How a nanobody meets an SRPBCC family protein from Nocardiopsis, edit by edit

The target is an SRPBCC family protein from the bacterium Nocardiopsis, possibly one domain of a longer chain. Proteins of this family typically fold around a deep pocket that can hold greasy molecules. The binder is a nanobody, a single antibody domain of 112 residues. Every structure and every outcome described here was computed, not measured, so whether any of these designs really binds is unknown.

Target sequence: MIHNVHERVVAGTADEVWALLARLGSDDDPVWPKAGGITFRIPEGLRPGAPVLHGPMRYTVDEVEPGRRLSFHPPASRRSPLHRATHGFDLTPAGDGTRVRHTFTARGLRLHLMWALFLGRKHDTTLEALLDAVERGVATV

Starting nanobody: EVQLVESGGGLVQAGGSLRLSCVASGIPFGLLGPAWYRQPPGNERDWVATIFRIIPFYADSVKGRFTVSRDNAKNTLYLQMNSLEPEDTATYYCWDYDRDIWGQGTLVTVSS

Both chains are numbered sequentially from their first residue. The site on the target is a greasy patch with a positive rim. Leu113, Met114, Leu117, Phe118 and Leu119 supply most of the grease, with Ile38 and Pro56 on nearby loops, while Arg58, Arg79, Arg110 and Lys122 bring positive charge. In the starting model, the binder's Phe52, Ile55 and Phe57 (CDR2) lay against the leucine-rich part, and Trp95, Tyr97 and Asp100 (CDR3) covered the area around Ile38. Asp46 and Asp60, in the framework, formed salt bridges with Arg79 and Arg110.

The first mutant carried Phe29→Val in CDR1 and Tyr97→Phe in CDR3. It was superior to the starting design by the score, and both edits were carried forward. Tyr97 had touched the target's Ile38, Leu119 and Lys122; Phe97 kept all three and added Phe118. Residue 29 had no lasting contact in either form. A ring without a hydroxyl may suit this greasy surface, but the edits came together, so neither can claim the gain.

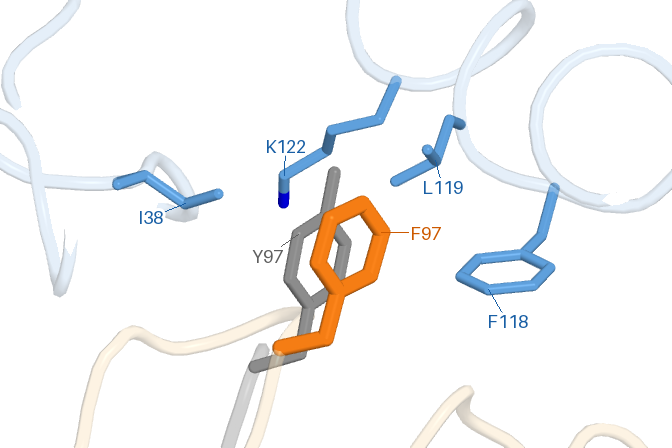
Tyr97→Phe near target residues Ile38, Phe118, Leu119 and Lys122, with the old side chain gray, the new one orange and the target's residues blue. Dashes in these pictures mark polar contacts in a single prediction; the text goes by what most predictions agree on, which may be fewer bonds.

Next came Leu32→Thr and Gly33→Pro, neighbours in CDR1. This pair was predicted to be advantageous, and it joined the parent sequence. Gly33 had only grazed the target's Phe118, whereas Pro33 rested firmly against it. Position 32 made no steady contact before or after. The likely help is the extra nonpolar surface that proline offers to an aromatic ring, though the share due to Thr32 is unknown.

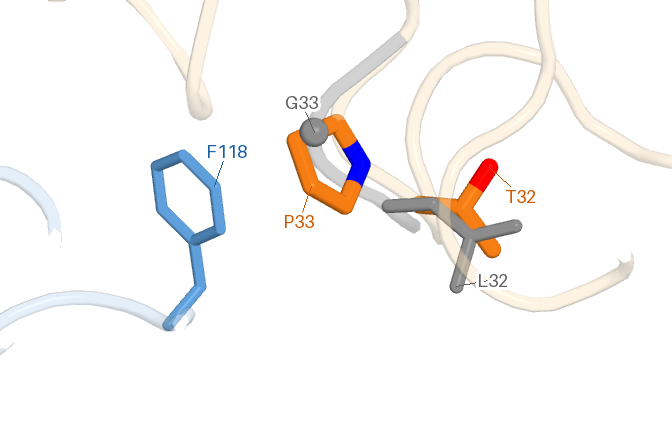
Gly33→Pro and Leu32→Thr, shown with target residue Phe118.

Three edits followed: Pro34→Ile in CDR1, with Arg53→Lys and Ala59→Glu in CDR2. The mutant came out ahead in the prediction, and all three were kept. Ala59 had made slight contact with the target's Arg110; Glu59 lay along Arg79 instead. Residues 34 and 53 stayed clear of the target. Nearby, Asp46 gained a hydrogen bond to Ser77, and Thr50 now met Phe118. A negative side chain plausibly suits this arginine-rich edge, although the three edits were not separated.

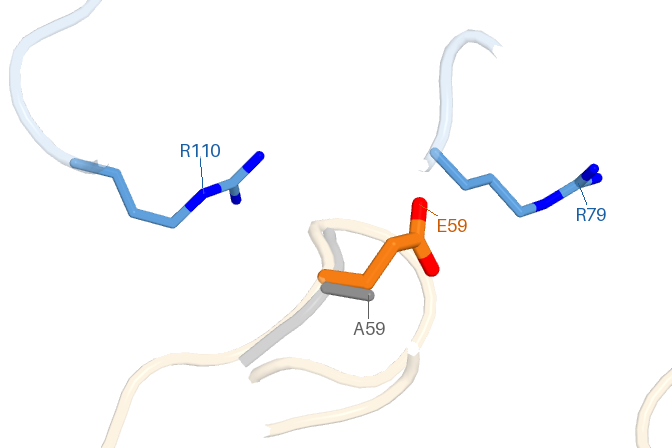
Ala59→Glu beside target residues Arg79 and Arg110.

The next mutant combined Phe52→Leu and Tyr58→Asn in CDR2 with Phe97→Ser in CDR3. It was predicted to be badly damaging, and the parent sequence stood. Leu52 still covered Leu117 and Phe118 and also reached Met114, and residue 58 kept its backbone hydrogen bond to Arg110. Ser97, however, had only weak contact with Ile38, Phe118 and Lys122, and none with Leu119. Swapping a large ring for a small polar group is a probable cause, though not an isolated one.

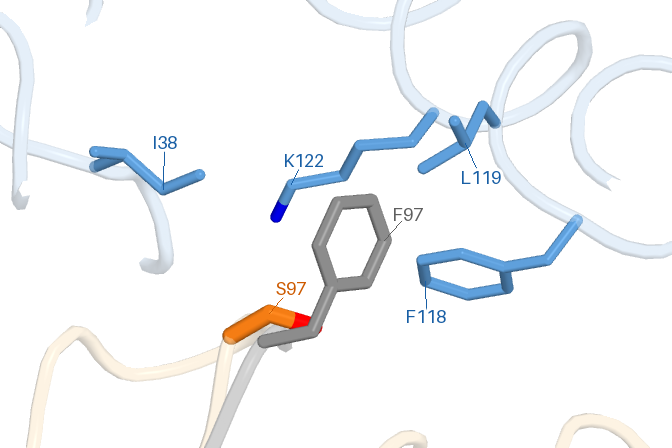
Phe97→Ser near target residues Ile38, Phe118, Leu119 and Lys122.

Thr50→Ser and Phe52→Leu, both in CDR2, were then tried together. The mutant was inferior by the score, and neither edit was kept. Thr50 had sat against Phe118; Ser50 lost that and made only a faint contact with Met114. Leu52 held on to Leu117 and Phe118. Glu59 even formed a salt bridge with Arg79, which evidently did not make up the difference. Both new side chains are smaller and probably cover less of the greasy patch.

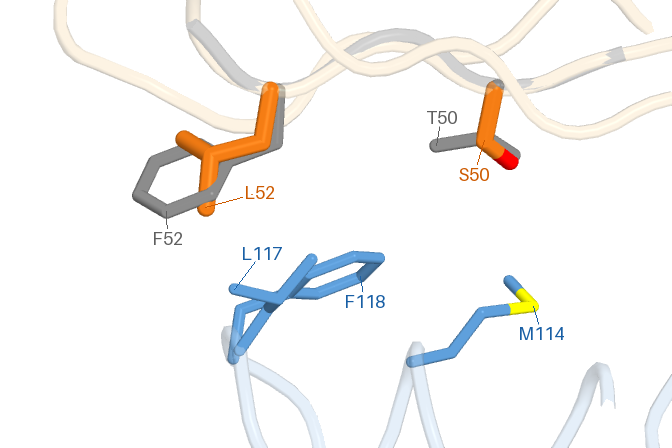
Phe52→Leu and Thr50→Ser, with target residues Met114, Leu117 and Phe118.

Another mutant brought Tyr58→Pro in CDR2 together with Trp95→Phe and Asp100→Ser in CDR3. It was expected to reduce affinity, so the parent sequence was retained. The backbone hydrogen bond from residue 58 to Arg110 survived. Phe95 kept Pro56 but lost Ile38, which Trp95 had also covered. Ser100 still touched Ile38 but lost both of Asp100's hydrogen bonds to Thr39. A smaller ring and the missing polar contacts may each have contributed.

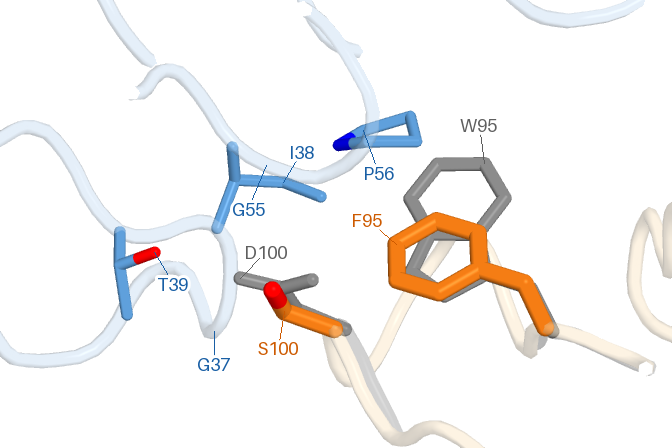
Asp100→Ser and Trp95→Phe around target residues Gly37, Ile38, Thr39, Gly55 and Pro56.

Thr50→Gln and Phe52→Ala came next, again in CDR2. The pair fell behind in the prediction and was dropped. Gln50 reached Met114 as well as Phe118, and Glu59 gained a salt bridge with Arg79. Ala52 still met Leu117 and Phe118, but alanine is far smaller than phenylalanine, so it likely buries much less greasy surface there.

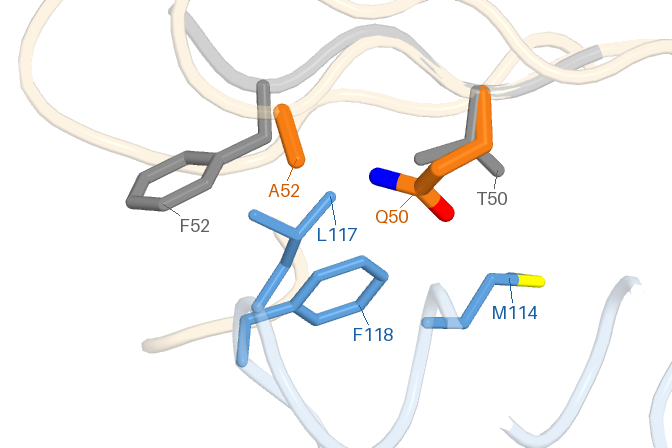
Phe52→Ala and Thr50→Gln, with target residues Met114, Leu117 and Phe118.

Pro33→Trp in CDR1 and Phe52→Trp in CDR2 were then paired. By the score this mutant was far inferior to the parent sequence, which remained in place. Both tryptophans touched the same target residues as the side chains they replaced, and Glu59 formed a salt bridge with Arg79. Yet Thr50 and Phe97 both lost Phe118. Two bulky side chains may have crowded their neighbours away from that ring.

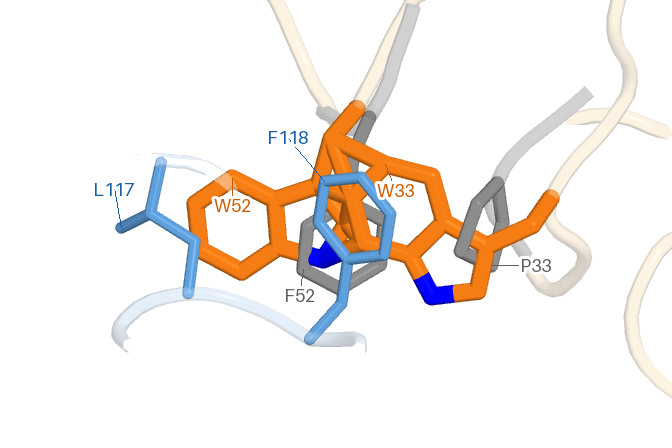
Phe52→Trp and Pro33→Trp near target residues Leu117 and Phe118.

Pro33→Ala and Phe52→Leu formed the following mutant. It was predicted to be damaging, and the parent sequence was unchanged. Ala33 still met Phe118, and Leu52 still met Leu117 and Phe118, so the contacts alone do not explain the loss. Both replacements are smaller, and a looser fit is one possibility.

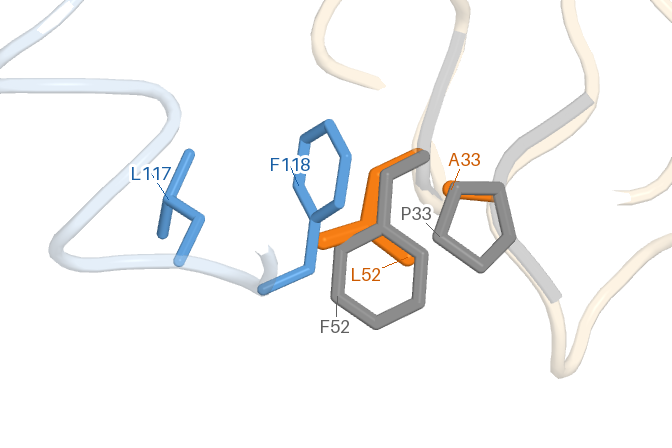
Phe52→Leu and Pro33→Ala near target residues Leu117 and Phe118.

Ile55→Val, Phe57→Gly and Glu59→Asp were tested together in CDR2. The outcome was a large predicted loss, and none was carried forward. Phe57 had covered Arg110, Leu113, Met114 and Leu117; Gly57 held none of them. Val55 kept Leu117 and added Leu113, while Asp59 had only slight contact with Arg79 and Arg110. Losing the whole side chain at 57 is the most visible change, but the other two edits may have added to it.

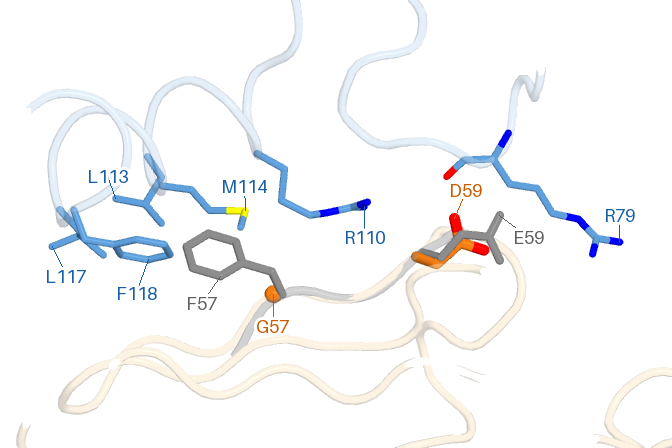
Phe57→Gly and Glu59→Asp among target residues Arg79, Arg110, Leu113, Met114, Leu117 and Phe118.

One mutant joined Pro33→Gly in CDR1, Tyr58→Asp in CDR2 and Asp100→Met in CDR3. It came out far behind in the prediction, and the parent sequence held. The model settled on no trustworthy arrangement of the two proteins, so its new contacts cannot be read. In the parent, Asp100 had bonded to Thr39; methionine has no charge to offer there, which may be part of the reason.

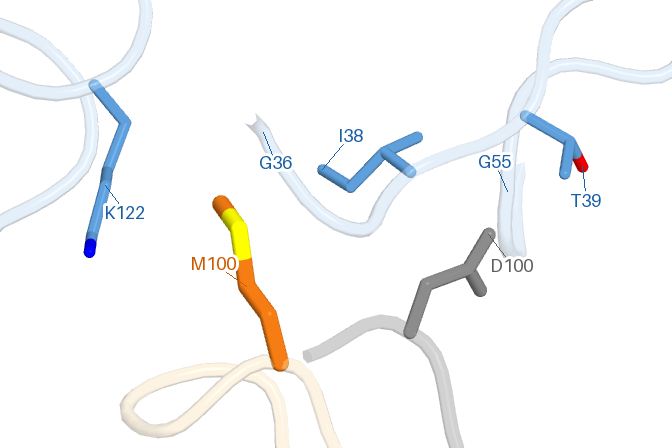
Asp100→Met near target residues Gly36, Ile38, Thr39, Gly55 and Lys122.

Ile54→Thr in CDR2 was combined with Phe97→Tyr in CDR3. The two were predicted to be tolerated, scoring about level with the parent sequence, which was kept. Tyr97 touched the same four residues as Phe97: Ile38, Phe118, Leu119 and Lys122. Residue 54 had no steady contact either way, and Thr50 lost Phe118. Tyrosine and phenylalanine share an aromatic ring, which probably matters more here than the hydroxyl.

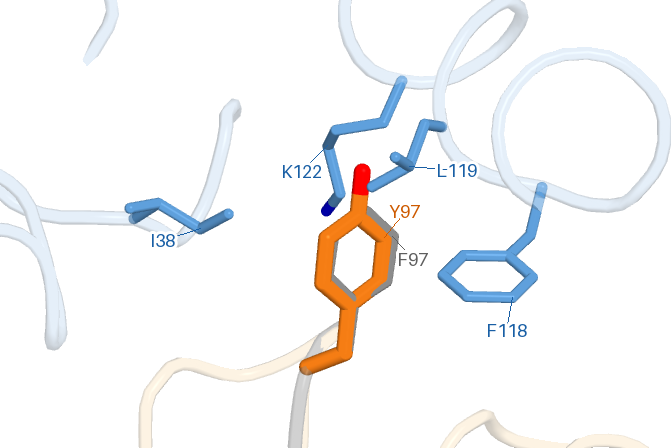
Phe97→Tyr near target residues Ile38, Phe118, Leu119 and Lys122.

Pro33→Ser, Glu59→Asp and Asp100→Leu spanned all three CDRs. This mutant was predicted to be severely damaging and was set aside. Ser33 still met Phe118, and Asp59 kept Arg79 with a salt bridge. Leu100 lay against Gly37 and Ile38 but lost the hydrogen bonds to Thr39. Around it, Trp95 let go of Ile38, and both Phe97 and the backbone of Asp98 lost Lys122. A greasy side chain cannot replace aspartate's polar contacts, a likely factor in the loss.

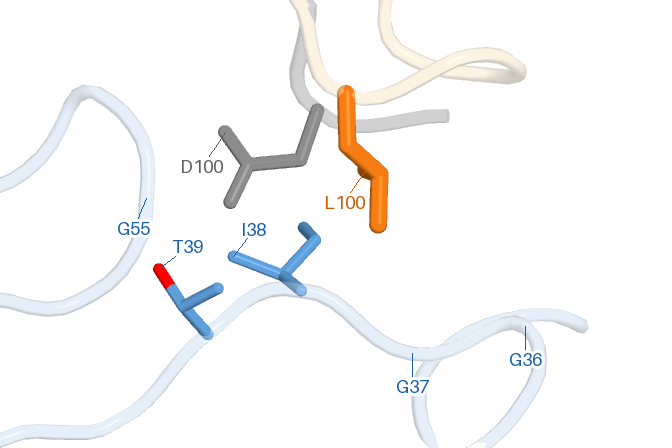
Asp100→Leu near target residues Gly36, Gly37, Ile38, Thr39 and Gly55.

Pro33→Ile and Asp100→Asn made up the next mutant. It was expected to reduce affinity, and the parent sequence stayed as it was. Ile33 still covered Phe118. Asn100 kept Ile38 but exchanged its bonds to Thr39 for one to the backbone of Gly37. Glu59 gained a salt bridge with Arg79, while Thr50 lost Phe118 and Phe97 lost Ile38. Asparagine is close to aspartate in size but uncharged, so the charge itself may matter.

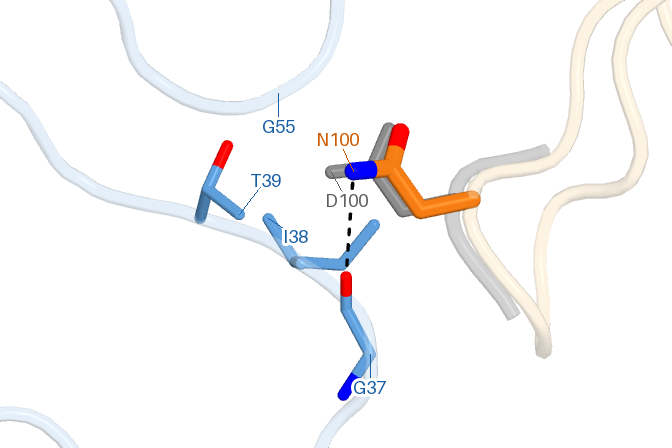
Asp100→Asn near target residues Gly37, Ile38, Thr39 and Gly55.

Glu59→Thr, Trp95→Phe and Phe97→Trp were then introduced at once. The mutant was far inferior by the score, and the parent sequence was kept. Thr59 made only slight contact with Arg79 and Arg110, and Phe95 lost Ile38. Trp97 touched Pro56, Phe118 and Leu119 but gave up Ile38 and Lys122. The larger ring at 97 probably fits this spot poorly, though any of the three could have done harm.

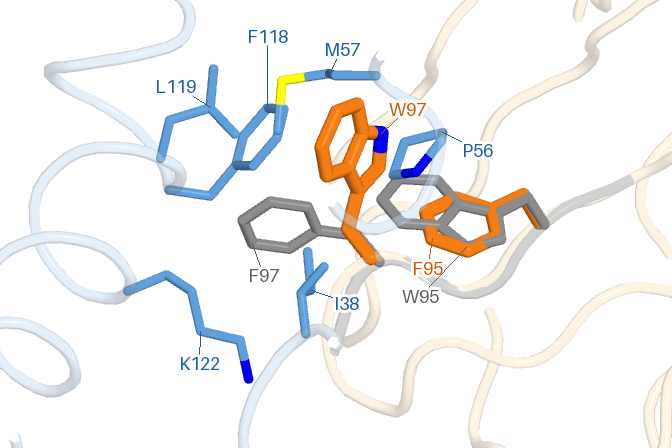
Phe97→Trp and Trp95→Phe among target residues Ile38, Pro56, Met57, Phe118, Leu119 and Lys122.

Pro33→Trp and Phe57→Trp were the last pair. They were predicted to be heavily damaging, and the parent sequence stood. No dependable placement of the binder emerged, so there are no contacts to compare. Too much bulk at one or both positions is a reasonable guess, but no more than that.

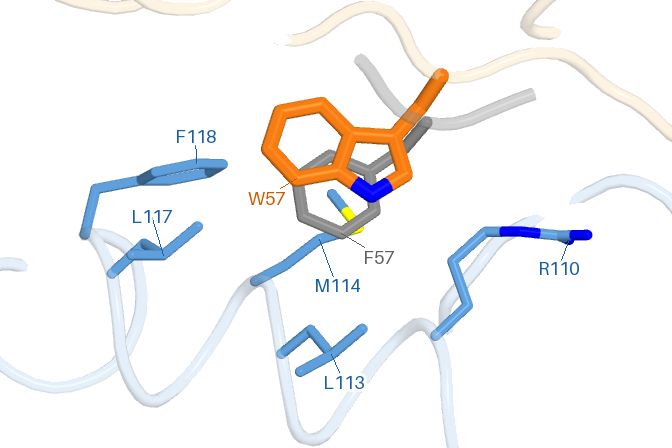
Phe57→Trp near target residues Arg110, Leu113, Met114, Leu117 and Phe118.

The best design overall was therefore the third mutant, with Val29, Thr32, Pro33, Ile34, Lys53, Glu59 and Phe97. It was predicted to be far superior to the starting nanobody.

Final nanobody: EVQLVESGGGLVQAGGSLRLSCVASGIPVGLTPIAWYRQPPGNERDWVATIFKIIPFYEDSVKGRFTVSRDNAKNTLYLQMNSLEPEDTATYYCWDFDRDIWGQGTLVTVSS

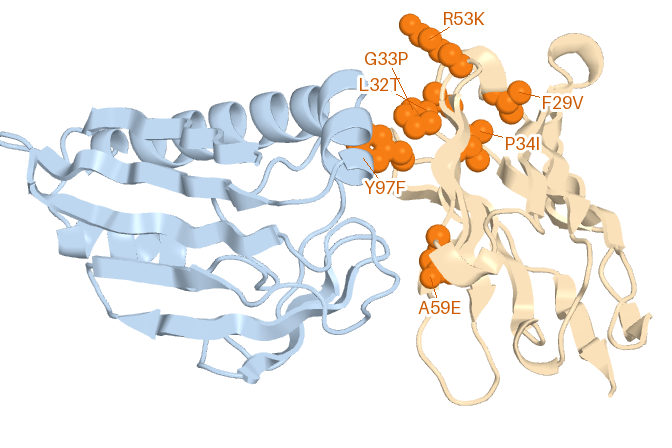
The whole final complex, with the target pale blue, the binder pale orange, and the side chains that differ from the start shown as orange spheres.

What do the predictions favor against this target? First, mid-sized aromatic rings over the greasy patch. Phe52 and Phe57 cover its leucine-rich part, and every mutant that replaced either one fell behind, whether the substitute was smaller or larger. Position 97 accepts phenylalanine or tyrosine about equally, while serine and tryptophan appeared only in mutants that did far worse. Trp95 spans Ile38 and Pro56, and phenylalanine there lost Ile38 both times.

Second, negative charge where the target offers arginines or polar loop atoms. Glu59 suits the edge near Arg79, alongside Asp46 and Asp60 with their salt bridges. Asp100 holds Thr39, and serine, asparagine and leucine all lost that link.

Third, compact side chains facing Phe118: proline at 33 and threonine at 50. Residue 58 holds Arg110 through its backbone, yet its side chain was changed only in mutants that lost ground, so its freedom is unproven.

The things to avoid are small or polar replacements under the aromatic positions, extra bulk near Phe118, and an uncharged residue at 100. Because these edits always came in groups, each lesson is a leaning of the predictions, not a proven rule.